The target is a cysteine-rich CPCC domain-containing protein from Streptomyces.

Target sequence: MNKDPEYVCRICGFDFEDVATWECGFPQYVICICCGMESGLEDTDLEKVRNYRAEWVANGALWASPRHQPENWDVLAQMANISAGWR

Starting nanobody (VHH) binder, numbered sequentially along the chain: QVQLQESGGGLVQAGGSLRLSCAAAGRTSGIASMGWFRQAPGKEREFVGTMNWGSDTTYYADSVKGRFIISRDNAKNTVYLQMNSLKPEDTAVYYCAAAWRDSSTGRWYIYWGQGTQVTVSS

A model of the two together, with the target as the first chain:
Amino acid sequence: MNKDPEYVCRICGFDFEDVATWECGFPQYVICICCGMESGLEDTDLEKVRNYRAEWVANGALWASPRHQPENWDVLAQMANISAGWR
Amino acid sequence: QVQLQESGGGLVQAGGSLRLSCAAAGRTSGIASMGWFRQAPGKEREFVGTMNWGSDTTYYADSVKGRFIISRDNAKNTVYLQMNSLKPEDTAVYYCAAAWRDSSTGRWYIYWGQGTQVTVSS
């Protein structure tokens, strides 16, 4: 069980930098501005993570908060941030 | 909208080199990045590296940094993966991927090639 804080969205790889999405195995109920997942809901195990990711990609990988989408955003590079256990 | 075709896979001994190519066809003007993923038997598809089309910036998985180089042709529609110092654990089907953006809707689409087998023998 990893006790370190998680700063990267399990779904889409968005890096919250200094806001933990999971800490000590507990969800922090942070809503990802990219994929829209709230930590603790449908990101609690790998099957749920993969199901949500597949749906998000199938619908066009839209940002939940479009004004936060960076210029020259690269969805492939962002997904590379996803840790091996959540791919 | 976009079709991707990989080539260059094969059998190579550990320590050897191999160069993969991926040619993009169709509505290629919407391509924002192209990259490579791989899938070994019994494992999930994993990221290898990507190249941003606008800036030519590359990004690599830690497992391949310093050994693999992504490049592209100035003529534009082809991306390459130069694989050096190959190890048996690099054995996988290698897939080309392209991130394509519909500027009218803002939606992103990921297109995949059919894959090319790379086998690294010990």

Every structure and binding outcome described here comes from computation rather than experiment.

## Round 1: positions 59 and 110

I'd call Tyr59Leu + Ile110Ser a heavy loser for predicted binding. In the starting design, Tyr59 in CDR2 rests on target Ala77, and Ile110 in CDR3 covers target Val75 and Leu76. The variant cannot be placed reliably. Serine probably covers that nonpolar pair poorly, although either edit could be responsible.

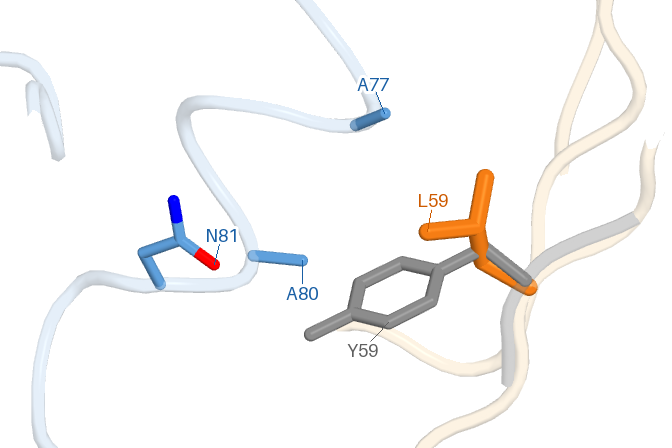
Tyr59Leu laid onto the earlier pose, with the old side chain gray, the new one orange and target Ala77, Ala80 and Asn81 blue. Dashes in these pictures mark polar contacts in a single prediction; only those that persist from model to model count as bonds in the text.

## Round 2: positions 59 and 110

Consider Tyr59Asp + Ile110Val. Relative to the running best, still the starting design, predicted affinity is lowered. No dependable pose emerges. Aspartate would bring charge to target Ala77, while valine offers target Val75 and Leu76 a shorter nonpolar side chain. Keeping that nonpolar character may explain why the loss is smaller than in round 1.

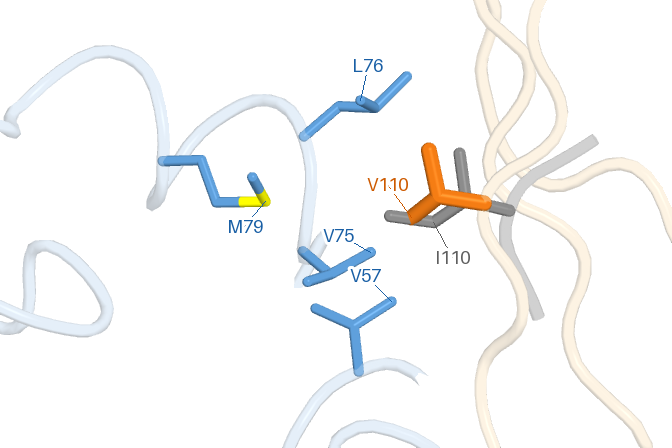
Ile110Val beside target Val57, Val75, Leu76 and Met79.

## Round 3: positions 34 and 50

The Met34Val + Thr50Lys variant is predicted to engage the target far less strongly than the running best. Met34 in CDR1 only grazes target Leu76, whereas Thr50 in CDR2 lies against target Ala77. A long, charged lysine may not fit there, but the variant's placement is uncertain and the edits are not separated.

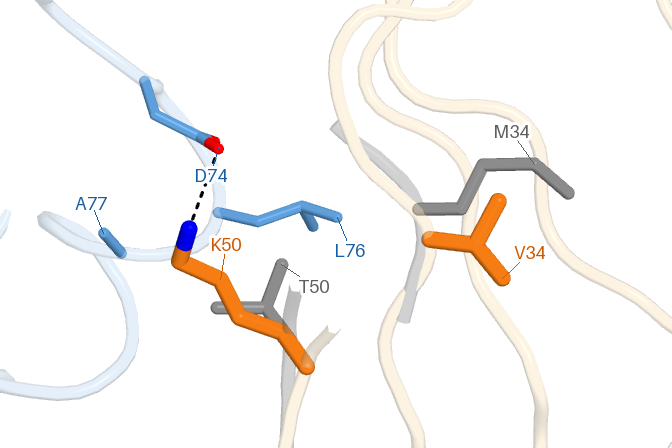
Met34Val + Thr50Lys near target Asp74, Leu76 and Ala77.

## Round 4: position 97

With Ala97Asp applied, binding is expected to be greatly reduced. The methyl group of Ala97, at the base of CDR3, touches target Leu76, and the variant has no convincing pose. Burying a carboxylate against leucine would strip away its water without supplying a polar partner, a likely cause of the loss.

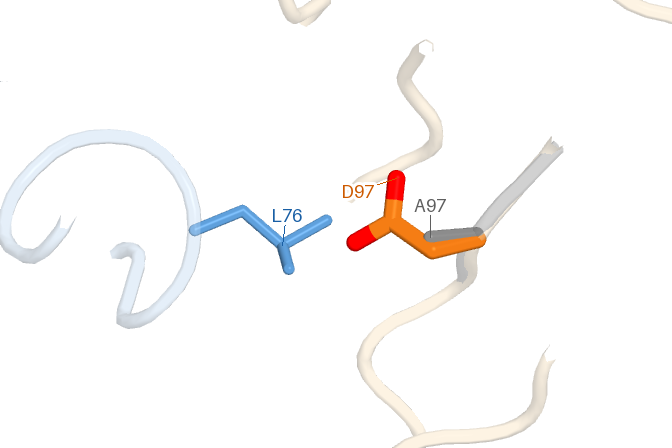
Ala97Asp laid onto the earlier pose beside target Leu76.

## Round 5: positions 108 and 109

I'd call Trp108Tyr + Tyr109Asp a big winner for predicted binding, and it becomes the running best. In CDR3, Tyr108 preserves tryptophan's backbone-to-backbone hydrogen bond with target Gly60 and its contact with target Trp73, and adds a hydrogen bond to target Gln69. Elsewhere, binder Phe47 gains contact with target Ala77, and binder Thr50 with target Asp74. Position 109 has no consistent partner before or after. A ring bearing a hydroxyl plausibly suits this partly aromatic, partly polar site, but Asp109 could contribute indirectly.

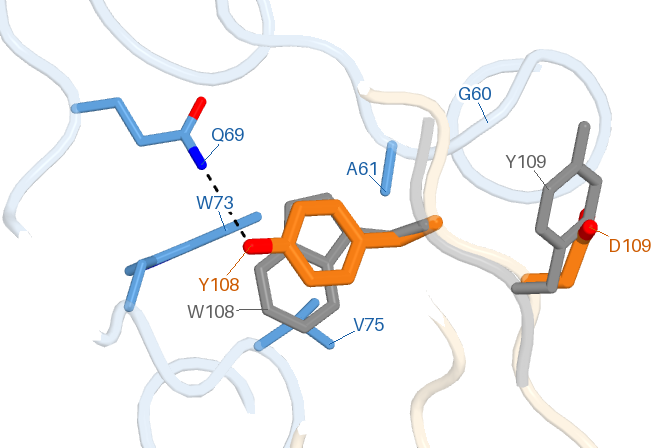
Trp108Tyr + Tyr109Asp with target Gly60, Gln69 and Trp73.

## Round 6: positions 99 and 108

Consider Ala99Val + Tyr108Leu. Relative to the new running best, modelled affinity is sharply lowered. Before the edits, Ala99 in CDR3 meets target Leu76, and Tyr108 engages target Gly60, Gln69 and Trp73; afterwards the pose is unresolved. Valine may crowd target Leu76, and leucine at 108 lacks both ring and hydroxyl, so either edit could hurt.

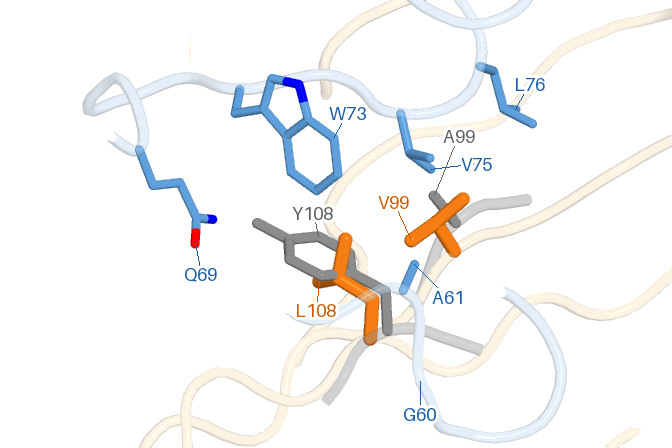
Ala99Val + Tyr108Leu near target Gln69, Trp73 and Leu76.

## Round 7: positions 33 and 34

The Ser33Lys + Met34Lys variant is predicted to engage the target much more weakly than the running best. In CDR1, Ser33 hydrogen-bonds to target Asp74 and Met34 brushes target Leu76. Although lysine could in principle pair with aspartate, no credible complex results. Two long, charged side chains may be more than this spot accommodates.

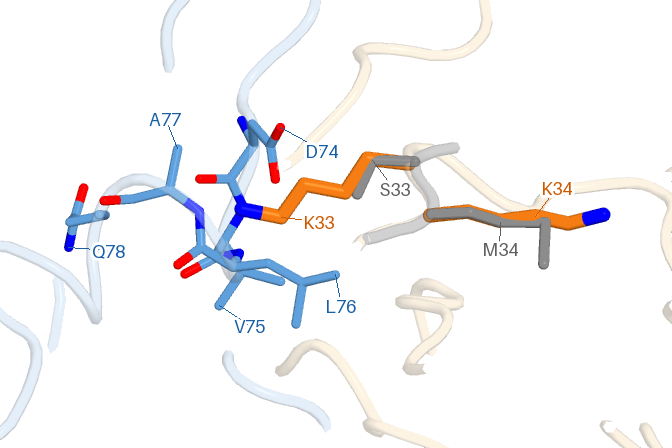
Ser33Lys + Met34Lys laid onto the earlier pose near target Asp74, Leu76 and Ala77.

## Round 8: positions 51 and 104

With Met51Asn + Ser104Glu applied, computed binding is enhanced, and both edits are carried forward. Neither position 51 in CDR2 nor 104 in CDR3 holds a lasting target contact, before or after. Binder Thr50 shifts its packing from target Asp74 to Leu76, and binder Ser55 comes against target Asn72. The benefit may reflect loop adjustment, but the contacts do not establish a cause.

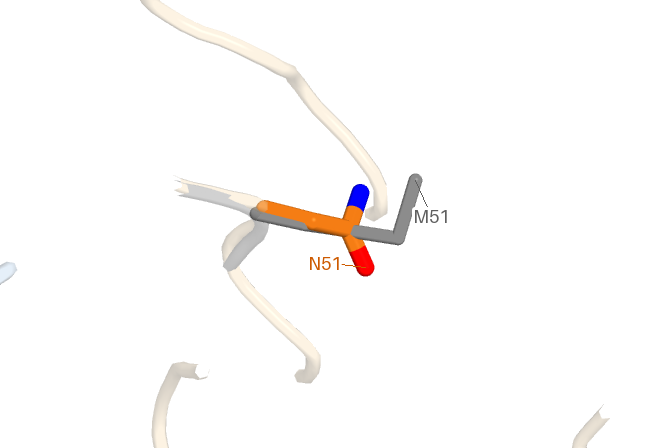
Met51Asn, with no target residue near enough to be drawn.

## Round 9: positions 52 and 55

I'd call Asn52Ile + Ser55Tyr a loser for predicted binding, by a wide margin. In CDR2, Asn52 hydrogen-bonds to the backbone of target Asn72, and Ser55 leans on the same residue. Ile52 instead meets target Met79, while Tyr55 finds no stable partner. The new nonpolar contact apparently cannot replace the hold on target Asn72.

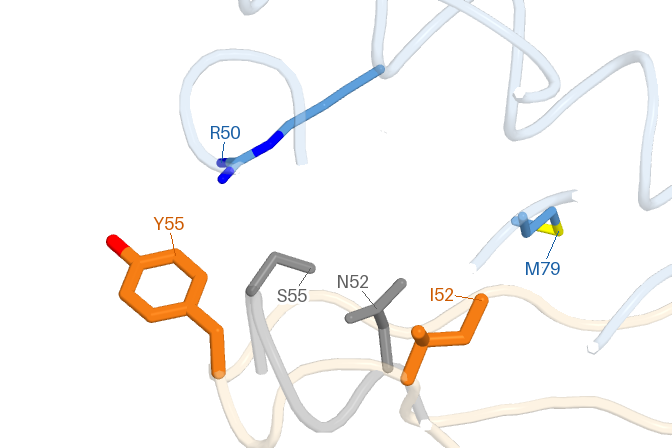
Asn52Ile + Ser55Tyr near target Arg50 and Met79, with the old binder laid onto the new pose.

## Round 10: positions 97 and 98

Consider Ala97Gln + Ala98Asn. Relative to the running best, predicted affinity is lowered. Like the CDR3 alanines they replace, Gln97 contacts target Leu76 and Asn98 only skims it. Binder Arg45 gains a backbone hydrogen bond to target Arg87, but binder Phe37 loses target Leu76. The larger polar side chains may disturb the fit around that leucine.

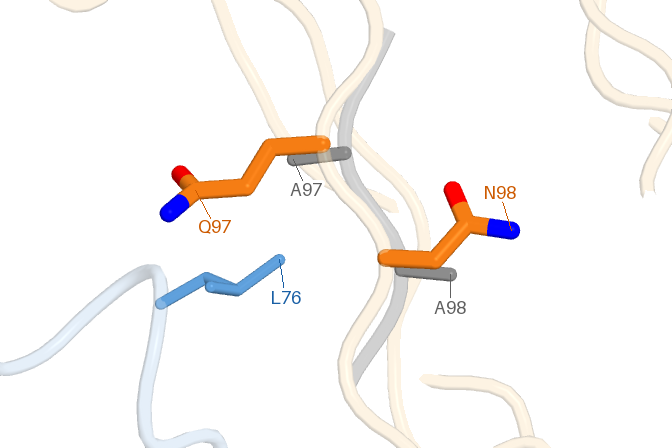
Ala97Gln + Ala98Asn beside target Leu76.

## Round 11: positions 33 and 55

The Ser33Asn + Ser55Gly variant is modelled as engaging the target far less strongly than the running best. Ser33 hydrogen-bonds to target Asp74 and Ser55 touches target Asn72, but their replacements cannot be located with confidence. Asparagine may be too long to reproduce the bond, and glycine may loosen CDR2.

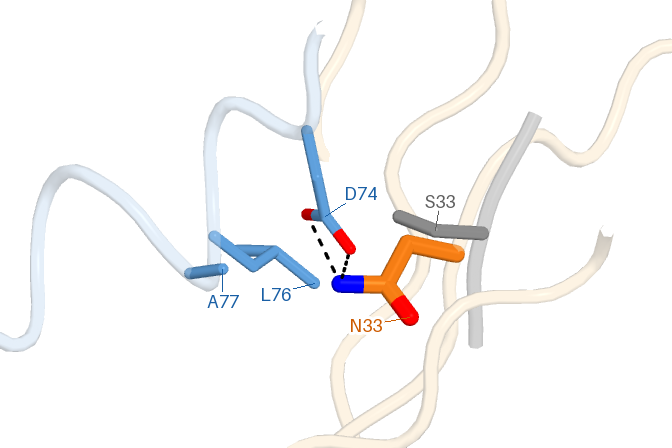
Ser33Asn near target Asp74, Leu76 and Ala77.

## Round 12: position 110

With Ile110Lys applied, predicted binding is greatly reduced. Lysine keeps isoleucine's contact with target Leu76 but gives up target Val75. Binder Phe37 and Arg107 also lose target Leu76 and Leu62, respectively, although binder Tyr59 gains target Asp74. This single edit suggests that the patch prefers a branched nonpolar side chain, in keeping with rounds 1 and 2.

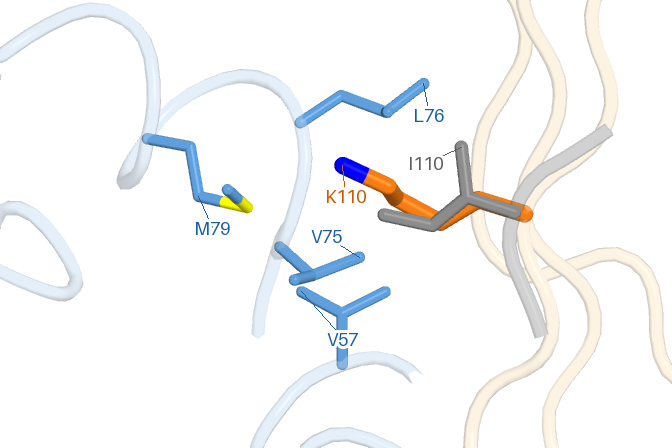
Ile110Lys beside target Val57, Val75, Leu76 and Met79.

## Round 13: position 59

I'd call Tyr59Phe neutral for predicted binding, and the running best keeps tyrosine. Both rings sit against target Ala77, so the hydroxyl appears dispensable. Whether the ring itself is required remains open, because leucine and aspartate appear here only alongside edits at position 110.

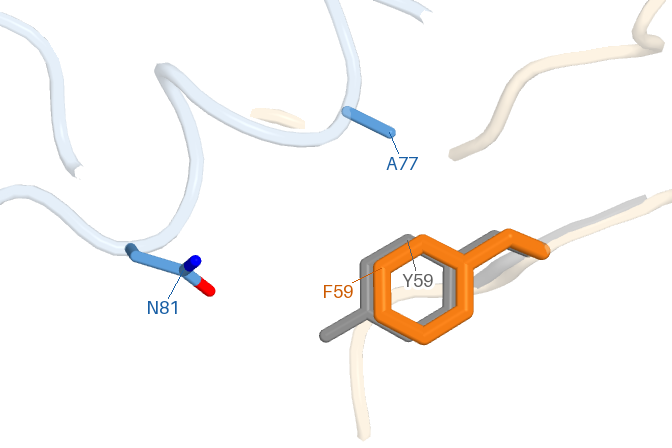
Tyr59Phe beside target Ala77 and Asn81.

## Round 14: positions 54 and 99

Consider Gly54Ala + Ala99Leu. Relative to the running best, computed affinity falls steeply. Gly54 in CDR2 lies at the fringe of target Asn72, and Ala99 abuts target Leu76; the variant yields no trustworthy pose. As in round 6, a larger residue at 99 accompanies a large loss, suggesting crowding, though a second edit is present both times.

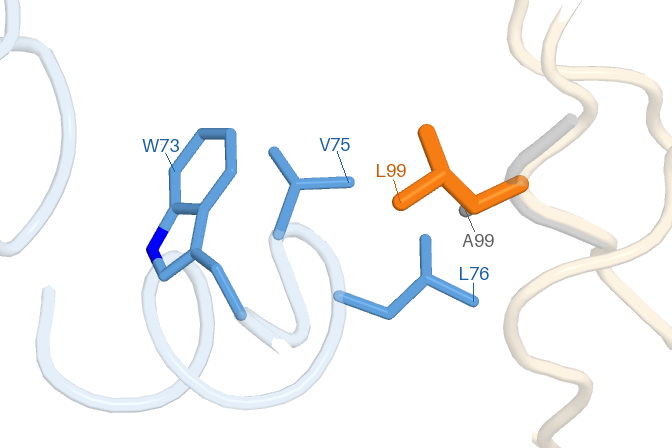
Ala99Leu laid onto the earlier pose near target Trp73, Val75 and Leu76.

## Round 15: positions 50 and 106

The Thr50Tyr + Gly106Ser variant is expected to engage the target much less strongly than the running best. Thr50 now hydrogen-bonds to target Asp74 and touches target Leu76, while Gly106 in CDR3 grazes target Gly60 and Leu62. The variant's position is uncertain. Tyrosine may overfill a site suited to threonine's hydroxyl and methyl, or losing glycine may strain the loop.

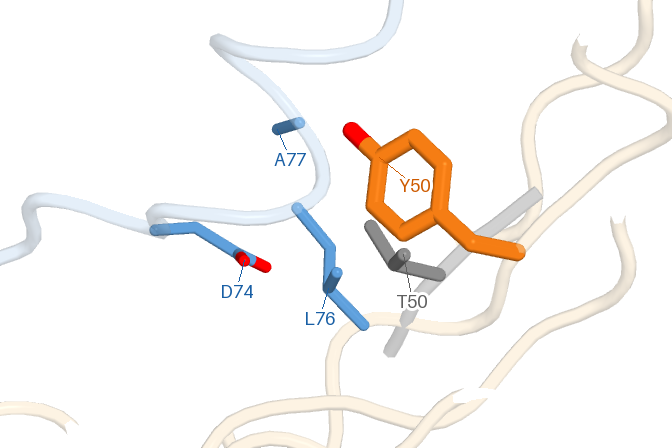
Thr50Tyr near target Asp74, Leu76 and Ala77.

## Round 16: position 35

With Gly35Ala applied, predicted binding is roughly maintained, and the edit is not carried forward. The added methyl in CDR1 turns a marginal contact with target Leu76 into a fuller one, but binder Thr50 loses its contact with that leucine. The two changes may cancel.

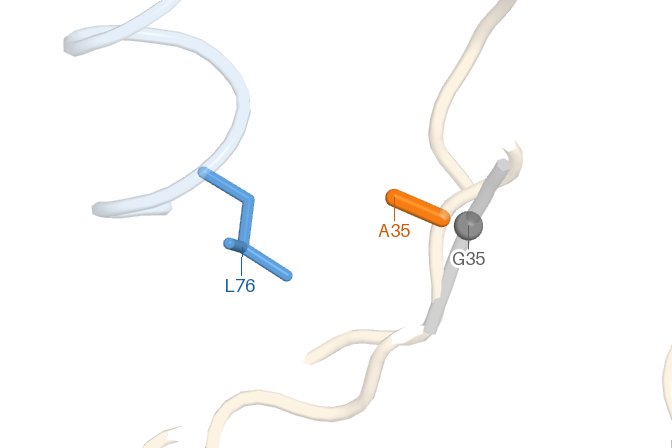
Gly35Ala beside target Leu76.

## Round 17: position 52

I'd call Asn52Met a heavy loser for modelled binding. The hydrogen bond to the backbone of target Asn72 disappears, and the pose shifts, with methionine against target Met79 and Arg87. Binder Ser55 loses target Asn72, and binder Arg107 loses both its bond to the target Asn59 backbone and its contact with target Leu62. Together with round 9, this suggests that the Asn52 amide helps hold the binder in register.

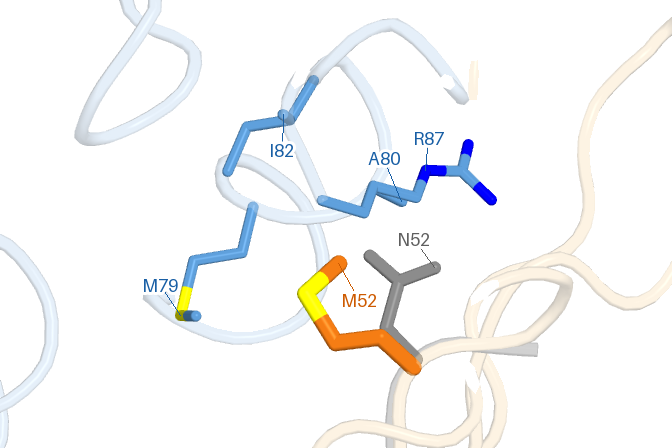
Asn52Met near target Met79, Ala80, Ile82 and Arg87, with the old binder laid onto the new pose.

## Round 18: position 108

Consider Tyr108Lys. Relative to the running best, predicted affinity is greatly lowered. Tyrosine hydrogen-bonds with target Gly60 and Gln69 and rests on target Trp73, whereas the lysine variant has no well-defined pose. Tryptophan and tyrosine both support this site and the leucine and lysine variants fare badly, pointing to a preference for an aromatic ring.

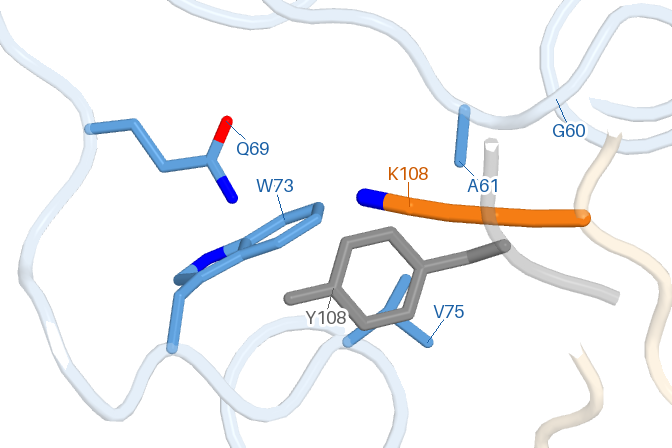
Tyr108Lys near target Gly60, Gln69 and Trp73.

## Round 19: position 98

The Ala98Gly variant is predicted to engage the target more strongly than the running best, and replaces it. Both residues make only glancing contact with target Leu76. Elsewhere, binder Ile110 gains target Val57, while binder Ser55 loses target Asn72. Removing the methyl may let CDR3 settle more favorably, since the contacts at 98 do not explain the gain.

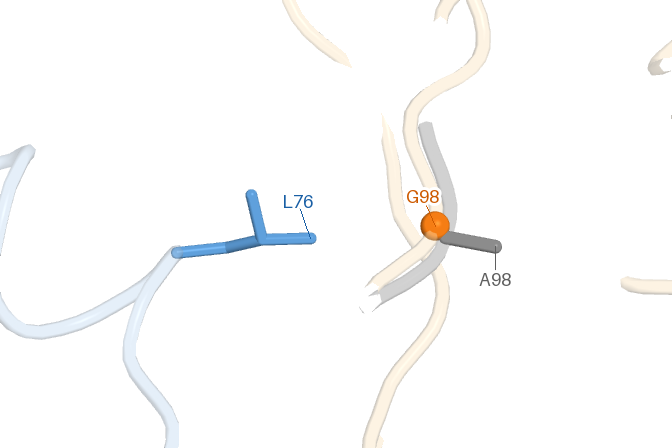
Ala98Gly beside target Leu76.

## The overall best design

The overall best carries Met51Asn + Ala98Gly + Ser104Glu + Trp108Tyr + Tyr109Asp. It is predicted to bind far better than the starting design, and its interface is modelled with confidence.

Final sequence: QVQLQESGGGLVQAGGSLRLSCAAAGRTSGIASMGWFRQAPGKEREFVGTNNWGSDTTYYADSVKGRFIISRDNAKNTVYLQMNSLKPEDTAVYYCAGAWRDSETGRYDIYWGQGTQVTVSS

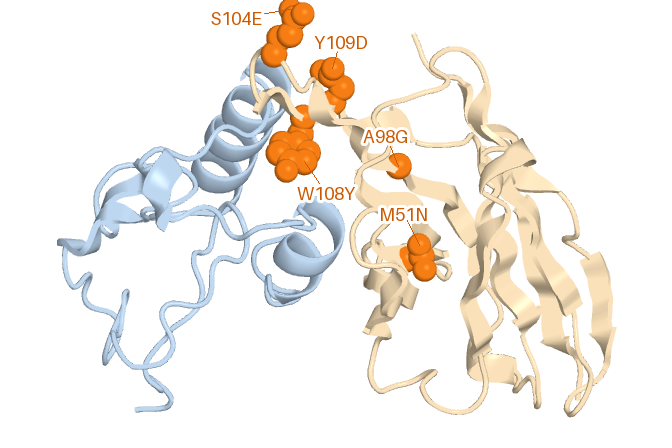
The whole final complex, with the target pale blue, the binder pale orange and side chains that differ from the start as orange spheres.

## What the target wants

The predictions favor a close, largely nonpolar fit around target Leu76, supplied by binder Phe37, Thr50, Ala97, Ala99 and Ile110. Small residues are preferred at binder positions 97 to 99, with glycine at 98, and isoleucine at 110 also reaches target Val57 and Val75. Binder Phe47 covers target Ala77 and Ala80, and either tyrosine or phenylalanine serves at binder position 59.

Around this core, they favor compact polar side chains: binder Ser33 and Thr50 for target Asp74, and binder Asn52 for the target Asn72 backbone. Binder position 108 suits an aromatic ring against target Trp73, with tyrosine also bonding to target Gln69. Binder Glu44 forms a salt bridge with target Arg50, and binder Arg107 bonds to the backbone of target Ala58 and Asn59, although no edit tests either.

The predictions disfavor charge at binder positions 97, 108 and 110 and nonpolar replacements at 52. Paired edits also argue, less firmly, against bulk at 33, 50 and 99.